# Side-chain replacements in a minibinder against a Paenibacillus CDI immunity protein

An isoleucine on a surface loop marks the site addressed here on the target, a CDI immunity protein domain-containing protein from Paenibacillus. The binder is a helical miniprotein of 90 residues.

Target sequence: MNDNIQVVNKERKEWIINQLFLSMGFLDLDTRRPFRMLSEFQFESGNNICGSEFIGCALSAYYTPDEDYYIGENKVSISYDITNEEVIMEEQEFYPYVEQYSMEYVKNNPDFKDEVEECLRNIKKRFKVE

Starting binder sequence: SKSKIEKLENKKVESKLLWLDMLLGEVKDGRVPPGSDNFYKFVDKVIDDETIKEIVGEDPDELDVDEYIEVKEELLEELMEEIEERKENQ

This is the structural model for those sequences.
């Protein structure tokens, strides 16, 4: 049984999303840590999951549909384990956040621009944003 | 005055301070009741068996229950004091 509290408040949801991207290093200098998300989410063959000790992110492809905690097709789940809160959204809804934080990452780490943009093109195609 | 923290690797101390500060913030905001099952689950993530082993220099299974609890509680107190000191110096 999944005892997680689903987050419905917009402000709390965005705070949790922000914590995910902070934990993955998107606002840091001289790190490749964001590629733990960007590389894994490009293709369905990736791990389809990323995170840190207290906040995790999983795409629908990480689950099989017959699992008790399957979140549905084309979804992403962000788990904030300190409070047992969970944010669930469509992959299409999640993409603008990935793009926003990736642009900040490139701003602070311009040498990675081409590699990040390639990942974003693949993620955008995968999440069916268009 | 923080003898247990000094036995730990610096990067592990920084991670533990971050995780504990986040937990304490959720307690202050009322999302995690102090003394709840969820509170202790995250304290146990912050102060795990490997952390205790690093402090005492031997397998935690060889400590009696009272010694294990004492080491854990004292480290928790040291970490909380360090968090408070850093906030006062901001």
């Amino acid at each position: 049984m999944n005892d997680n509290i689903q987050v419905v408040n917009k402000e709390r949801k965005e705070w949790i999303i922000n914590q995910l991207f902070l934990s993955m290093g998107f606002l840091d200098l001289d790190t490749r840590r964001p590629f733990r998300m960007l590389s894994e989410f490009q293709f369905e063959s990736g791990n389809n999951i990323c995170g840190s000790e207290f906040i995790g992110c999983a795409l629908s492809a990480y689950y099989t549909p017959d699992e008790d905690y399957y979140i549905g097709e084309n979804k992403v789940s962000i788990s904030y384990d300190i409070t047992n809160e969970e944010v669930i959204m469509e992959e299409q809804e999640f993409y603008p956040y990935v793009e926003q934080y990736s642009m900040e990452y490139v701003k602070n780490n311009p040498d990675f621009k081409d590699e990040v943009e390639e990942c974003l093109r693949n993620i955008k195609k995968r999440f069916k944003v268009e | 005055s923080k003898s247990k923290i000094e036995k730990l690797e610096n990067k592990k101390v920084e991670s533990k301070l971050l995780w504990l500060d986040m937990l304490l913030g959720e307690v202050k905001d009322g999302r995690v009741p102090p003394g709840s099952d969820n509170f202790y689950k995250f304290v146990d993530k912050v102060i795990d068996d490997e952390t205790i082993k690093e402090i005492v220099g031997e397998d935690p299974d060889e400590l009696d229950v009272d010694e294990y609890i004492e080491v854990k509680e004292e480290l928790l107190e040291e970490l909380m004091e360090e968090i408070e000191e850093r906030k006062e110096n901001q």

That isoleucine, target I82, initially touches binder M22, E26, V32 and F42, and its backbone is hydrogen-bonded to binder N38. Target F54 meets binder W19 and F42, while target R12 lies against binder E26 and R31. All structures and effects on binding described here are computed, and none has been tested experimentally.

## The I82 loop backbone and target R12

The first design carries N38Q in binder helix 3, and predicted affinity increases. Glutamine keeps the hydrogen bond that asparagine makes to the backbone of target I82, adds one to the backbone of T83, and rests against T83. Its extra methylene probably lets the amide reach further along the loop. This design becomes the running best.

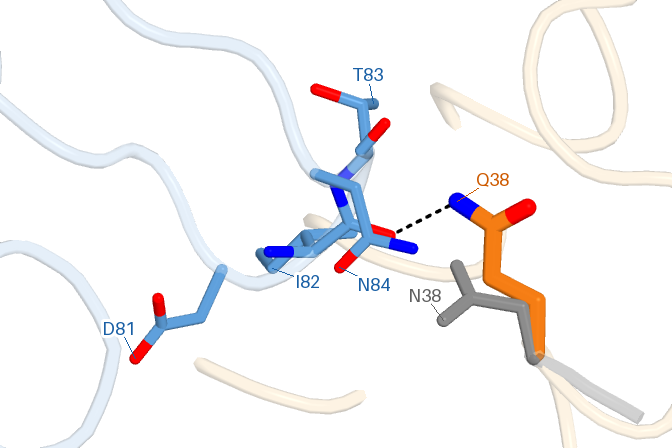
Binder N38Q beside target D81, I82, T83 and N84, with the old side chain in gray, the new one in orange and target residues in blue. Here and below, any dashes link polar atoms that lie close in one sampled model; the text counts only contacts that most of the models share.

With Q38E, predicted affinity decreases sharply. The model no longer places the binder reliably, so the new contacts are unknown. Glutamate has nearly the shape of glutamine, but it is negatively charged and cannot donate hydrogen bonds, which would suit it poorly to the backbone carbonyls of target I82 and T83. Q38 stays.

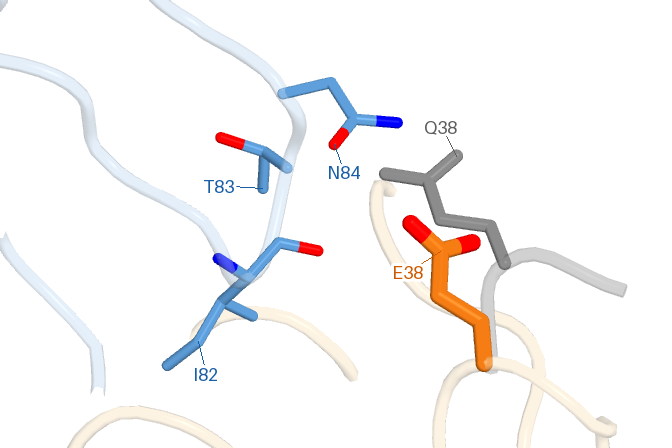
Binder Q38E with target I82, T83 and N84.

E26R, in helix 2, also causes a large decrease in predicted affinity. Binder E26 forms a salt bridge with target R12, hydrogen-bonds to Y80, and lies against Y80, I82 and T83. The variant has no dependable bound arrangement. Reversing the charge likely turns attraction to R12 into repulsion, and the running best keeps E26.

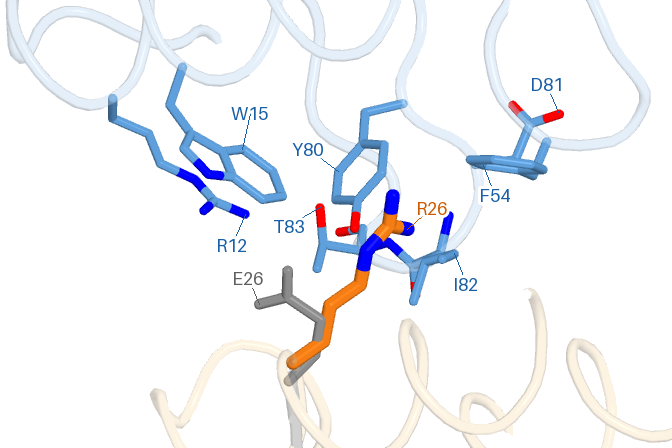
Binder E26R, laid onto the earlier design's pose, with target R12, W15, F54, Y80, D81, I82 and T83.

The next design combines E26A with K45Y, and predicted affinity falls steeply. Each replacement removes a salt-bridge partner, since binder E26 pairs with target R12 and binder K45, in helix 3, with target D81. Lost charge pairing is a plausible cause, but the modeled complex is uncertain and the effect cannot be divided between the replacements. Neither is carried forward.

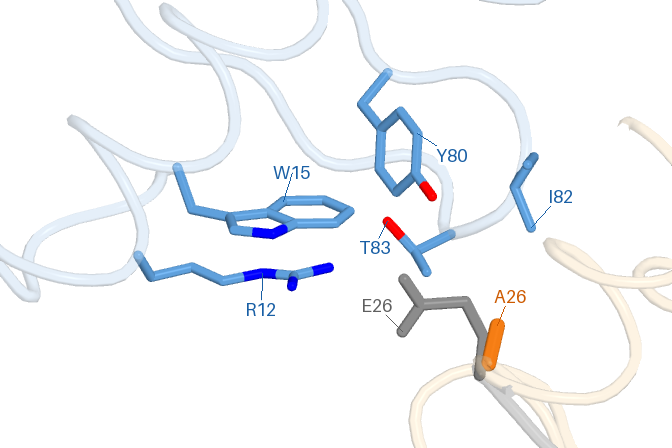
Binder E26A, laid onto the earlier design's pose, with target R12, W15, Y80, I82 and T83.

## The binder loop and neighboring helix 3

When R31L and Q38S are made together, predicted affinity decreases. In the running best, loop residue R31 touches target T83 and R12, despite sharing the charge of the latter, and Q38 bonds to the target backbone. Leucine removes the like charge, whereas serine may be too short to keep the bonds of glutamine. Neither effect is isolated, the binder's placement is unresolved, and both replacements are dropped.

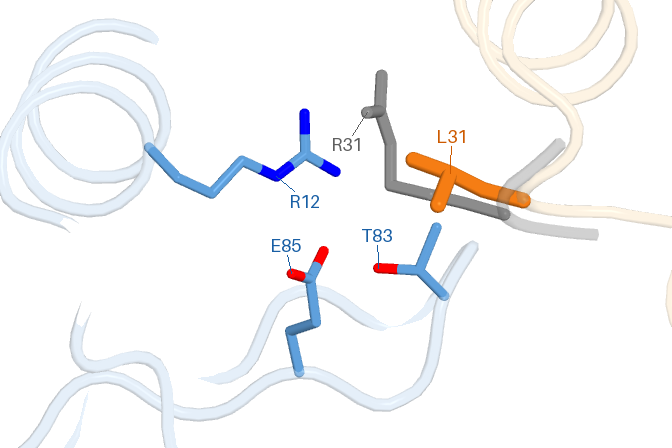
Binder R31L with target R12, T83 and E85.

F42A, in helix 3, lowers predicted affinity. The phenylalanine ring sits against target F54 and I82, and the alanine variant yields no trustworthy complex. A lone methyl group probably gives up this packing without offering another interaction in return. The running best is unchanged.

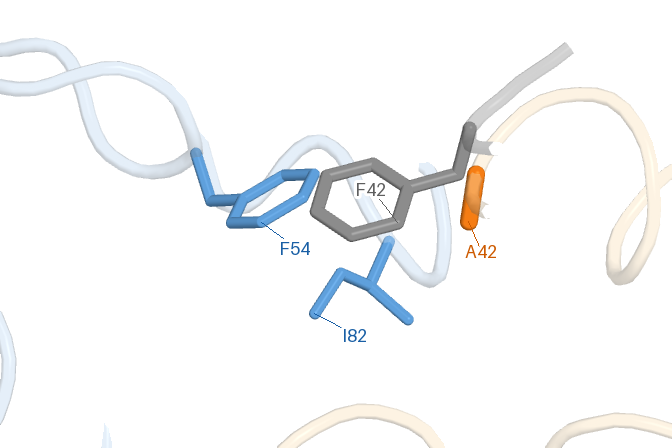
Binder F42A with target F54 and I82.

In the binder loop, V32T produces a large decrease in predicted affinity. V32 rests on target T83, and threonine keeps its branched shape while exchanging a methyl for a hydroxyl. The variant cannot be positioned with confidence, but one reading is that the hydroxyl would be shielded from water without gaining a hydrogen-bond partner. V32 is retained.

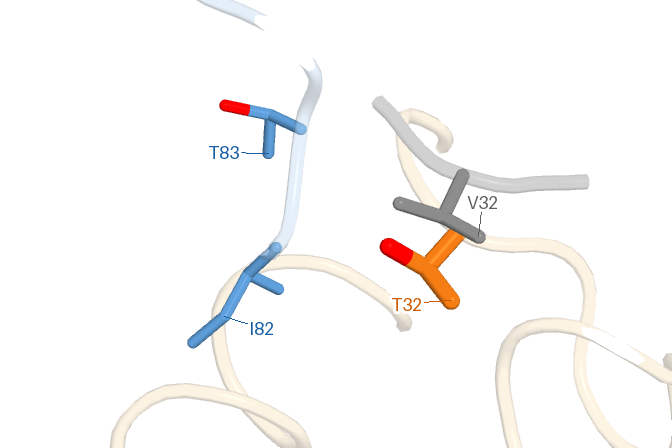
Binder V32T with target I82 and T83.

V32A decreases predicted affinity as well, though by less than V32T. Alanine lacks the branches that valine presents to target T83, and the bound geometry is again uncertain. Together, these designs suggest that losing nonpolar bulk here is costly and adding polarity is more so. Valine remains in the running best.

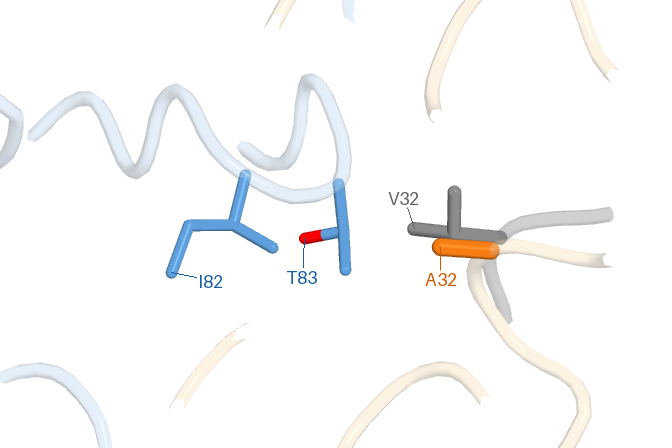
Binder V32A with target I82 and T83.

R31Q leaves predicted affinity about the same. Glutamine still touches target T83, but it gives up both the contact with R12 and the like charge beside it. The binder also shifts, so that its L18 meets target S23 and its K45 and V46 meet target F54. Meanwhile, binder M22 leaves target I82, and binder V32 and Q38 no longer rest against target T83. These gains and losses may roughly cancel, and R31 stays.

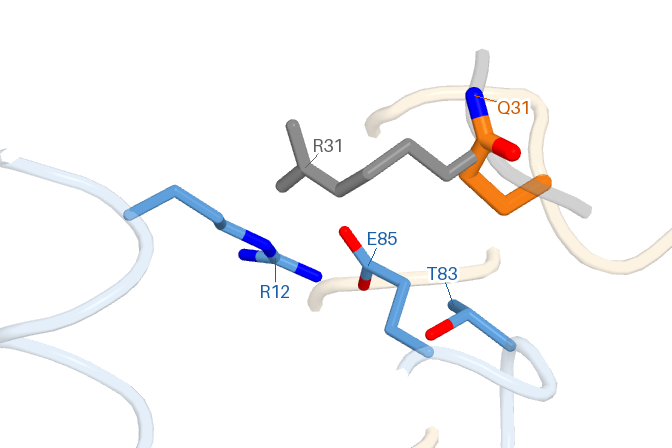
Binder R31Q with target R12, T83 and E85.

With R31Y at the same position, predicted affinity drops sharply. No reliable complex shows what becomes of the contacts with target R12 and T83. Because neutral glutamine is tolerated, loss of charge is an unlikely explanation, and the rigid ring more probably fails to fit where a flexible chain can. The replacement is discarded.

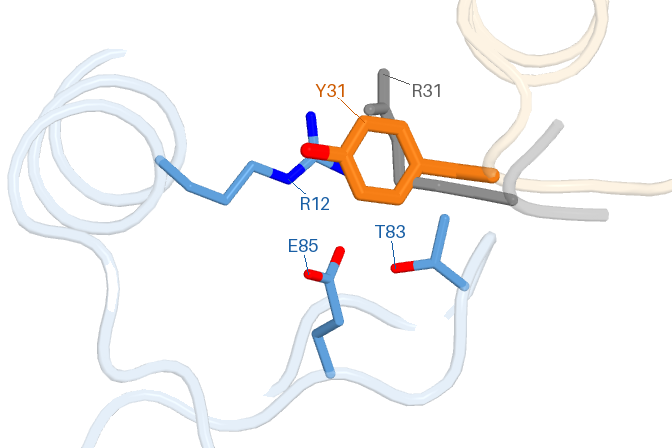
Binder R31Y with target R12, T83 and E85.

## Around target D81 and T83

F42Q brings a large increase in predicted affinity. Glutamine loses the ring's contact with target F54, but it stays against I82 and forms a hydrogen bond to the backbone of D81. Elsewhere, binder W19 now reaches target I82, and binder Q38 gains a hydrogen bond to target N84 while ceasing to lie against T83. Set beside F42A, this suggests that the benefit comes from a side chain that both reaches the loop and bonds to its backbone, since simply removing the ring does not help. The design, carrying N38Q and F42Q, becomes the running best.

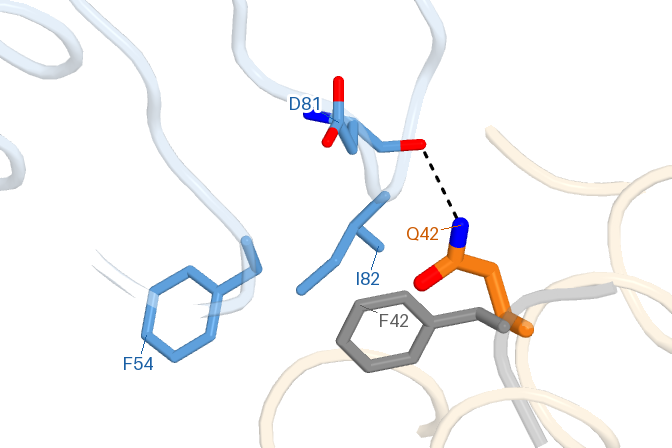
Binder F42Q with target F54, D81 and I82.

Q42E follows, and predicted affinity decreases greatly. The variant has no well-defined bound position. Glutamate lacks the amide NH₂ that presumably bonds to the backbone of target D81, and it would bring negative charge near that acidic residue. The result parallels Q38E, and Q42 is kept.

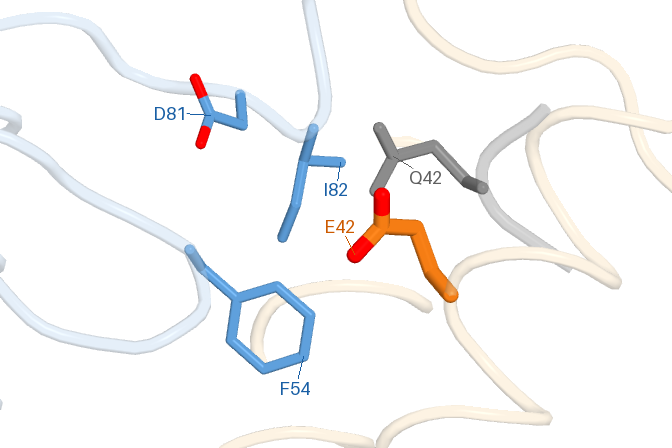
Binder Q42E with target F54, D81 and I82.

R31Y, now made in the design containing Q42, again decreases predicted affinity sharply. Arginine still lies against target R12 and T83 in the running best, whereas the tyrosine variant cannot be placed reliably. The change at position 42 apparently does not make a ring any easier to accommodate here, and R31 remains.

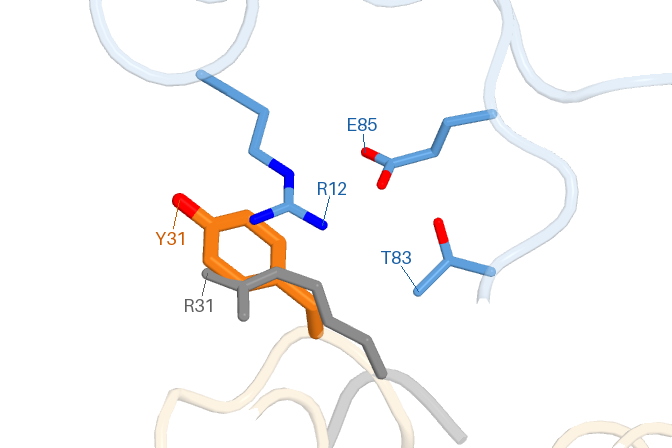
Binder R31Y shown near target R12, T83 and E85.

## The F54 side of the interface

W19Y, in helix 2, decreases predicted affinity. Both aromatic side chains touch target E53, F54 and I82, so the identity of the partners does not explain the difference. The larger ring system of tryptophan may cover this largely nonpolar patch more fully. W19 is retained.

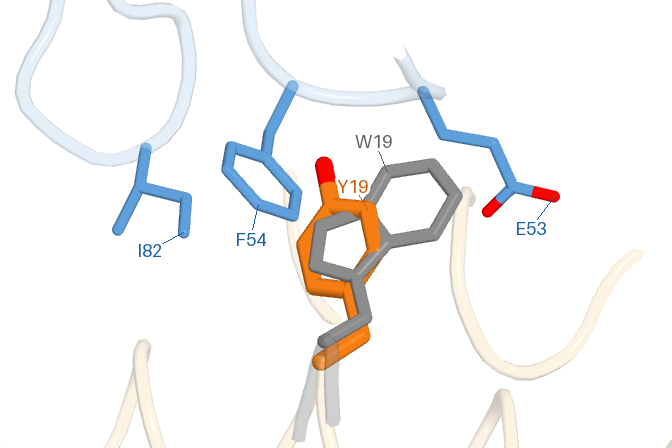
Binder W19Y with target E53, F54 and I82.

With V46I in helix 3, predicted affinity increases. Neither side chain contacts the target consistently at this stage, so direct contacts do not account for the gain. Isoleucine is slightly larger and generally better suited to a helix than valine, which could steady this part of the binder. V46I joins the running best.

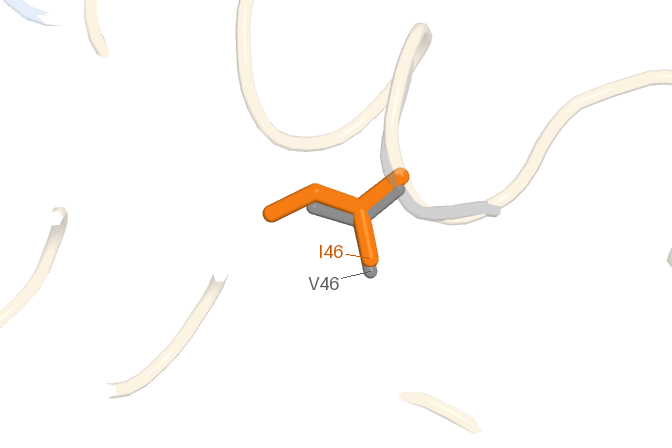
Binder V46I, with no target residue close enough to be drawn.

Combining S3E in helix 1 with L18F in helix 2 raises predicted affinity. Position 3 has no lasting contact with the target before or after. L18 only grazes target F54, and F18 has no consistent partner on the target. The contact changes lie elsewhere: binder K45 gains a hydrogen bond to the backbone of target E53 and settles against E53 and F54, while binder W19 loses contact with target E53 and binder M22 with target F54. A small repositioning may underlie the gain, but neither replacement can be credited alone. Both are carried forward.

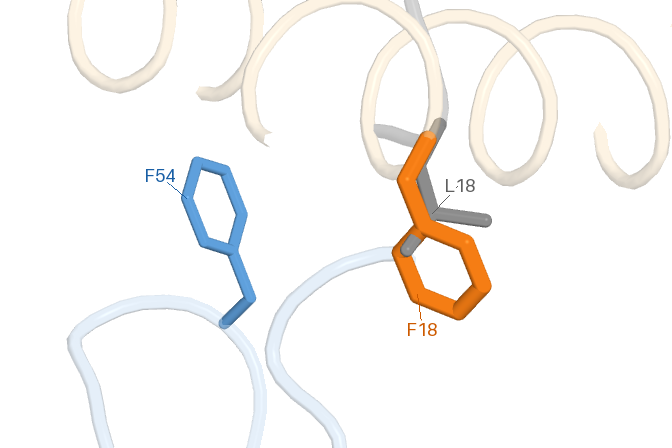
Binder L18F with target F54.

## The interface as a whole

The best design overall carries S3E, L18F, N38Q, F42Q and V46I. Its predicted affinity is far higher than that of the starting binder, and its interface is modeled with confidence.

Final binder sequence: SKEKIEKLENKKVESKLFWLDMLLGEVKDGRVPPGSDQFYKQVDKIIDDETIKEIVGEDPDELDVDEYIEVKEELLEELMEEIEERKENQ

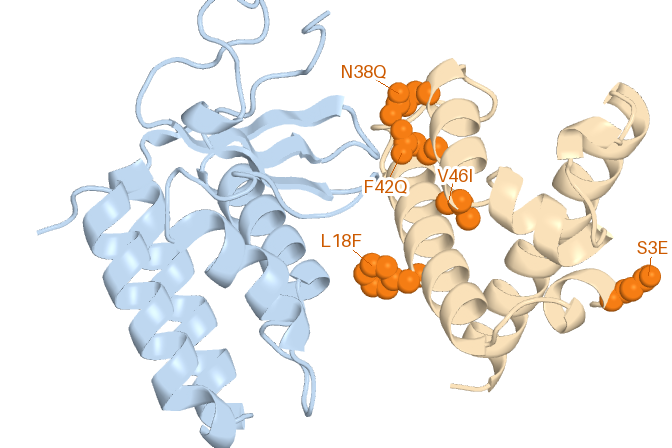
The whole final complex, with the target in pale blue, the binder in pale orange and side chains that differ from the start as orange spheres.

Along the target segment from D81 to N84, the predictions favor neutral amides long enough to reach the backbone. In the final complex, binder Q38 bonds to target N84 and the backbone of D81 and I82, and binder Q42 bonds to the backbone of D81. Complementary charges accompany them, with binder E26 paired to target R12 and binder K45 to target D81, although K45 is never varied alone.

Nonpolar side chains complete the modeled interface. Binder W19, favored over tyrosine, covers target F54, I55 and I82, and binder V32 rests on target T83. Binder M22, L23 and I46 meet target W15, I82 and F54, respectively. At binder position 31, the predictions favor a flexible polar side chain, either arginine or glutamine. They disfavor glutamate at 38 or 42, alanine at 42, charge reversal at 26, tyrosine at 31, and a smaller or more polar side chain at 32.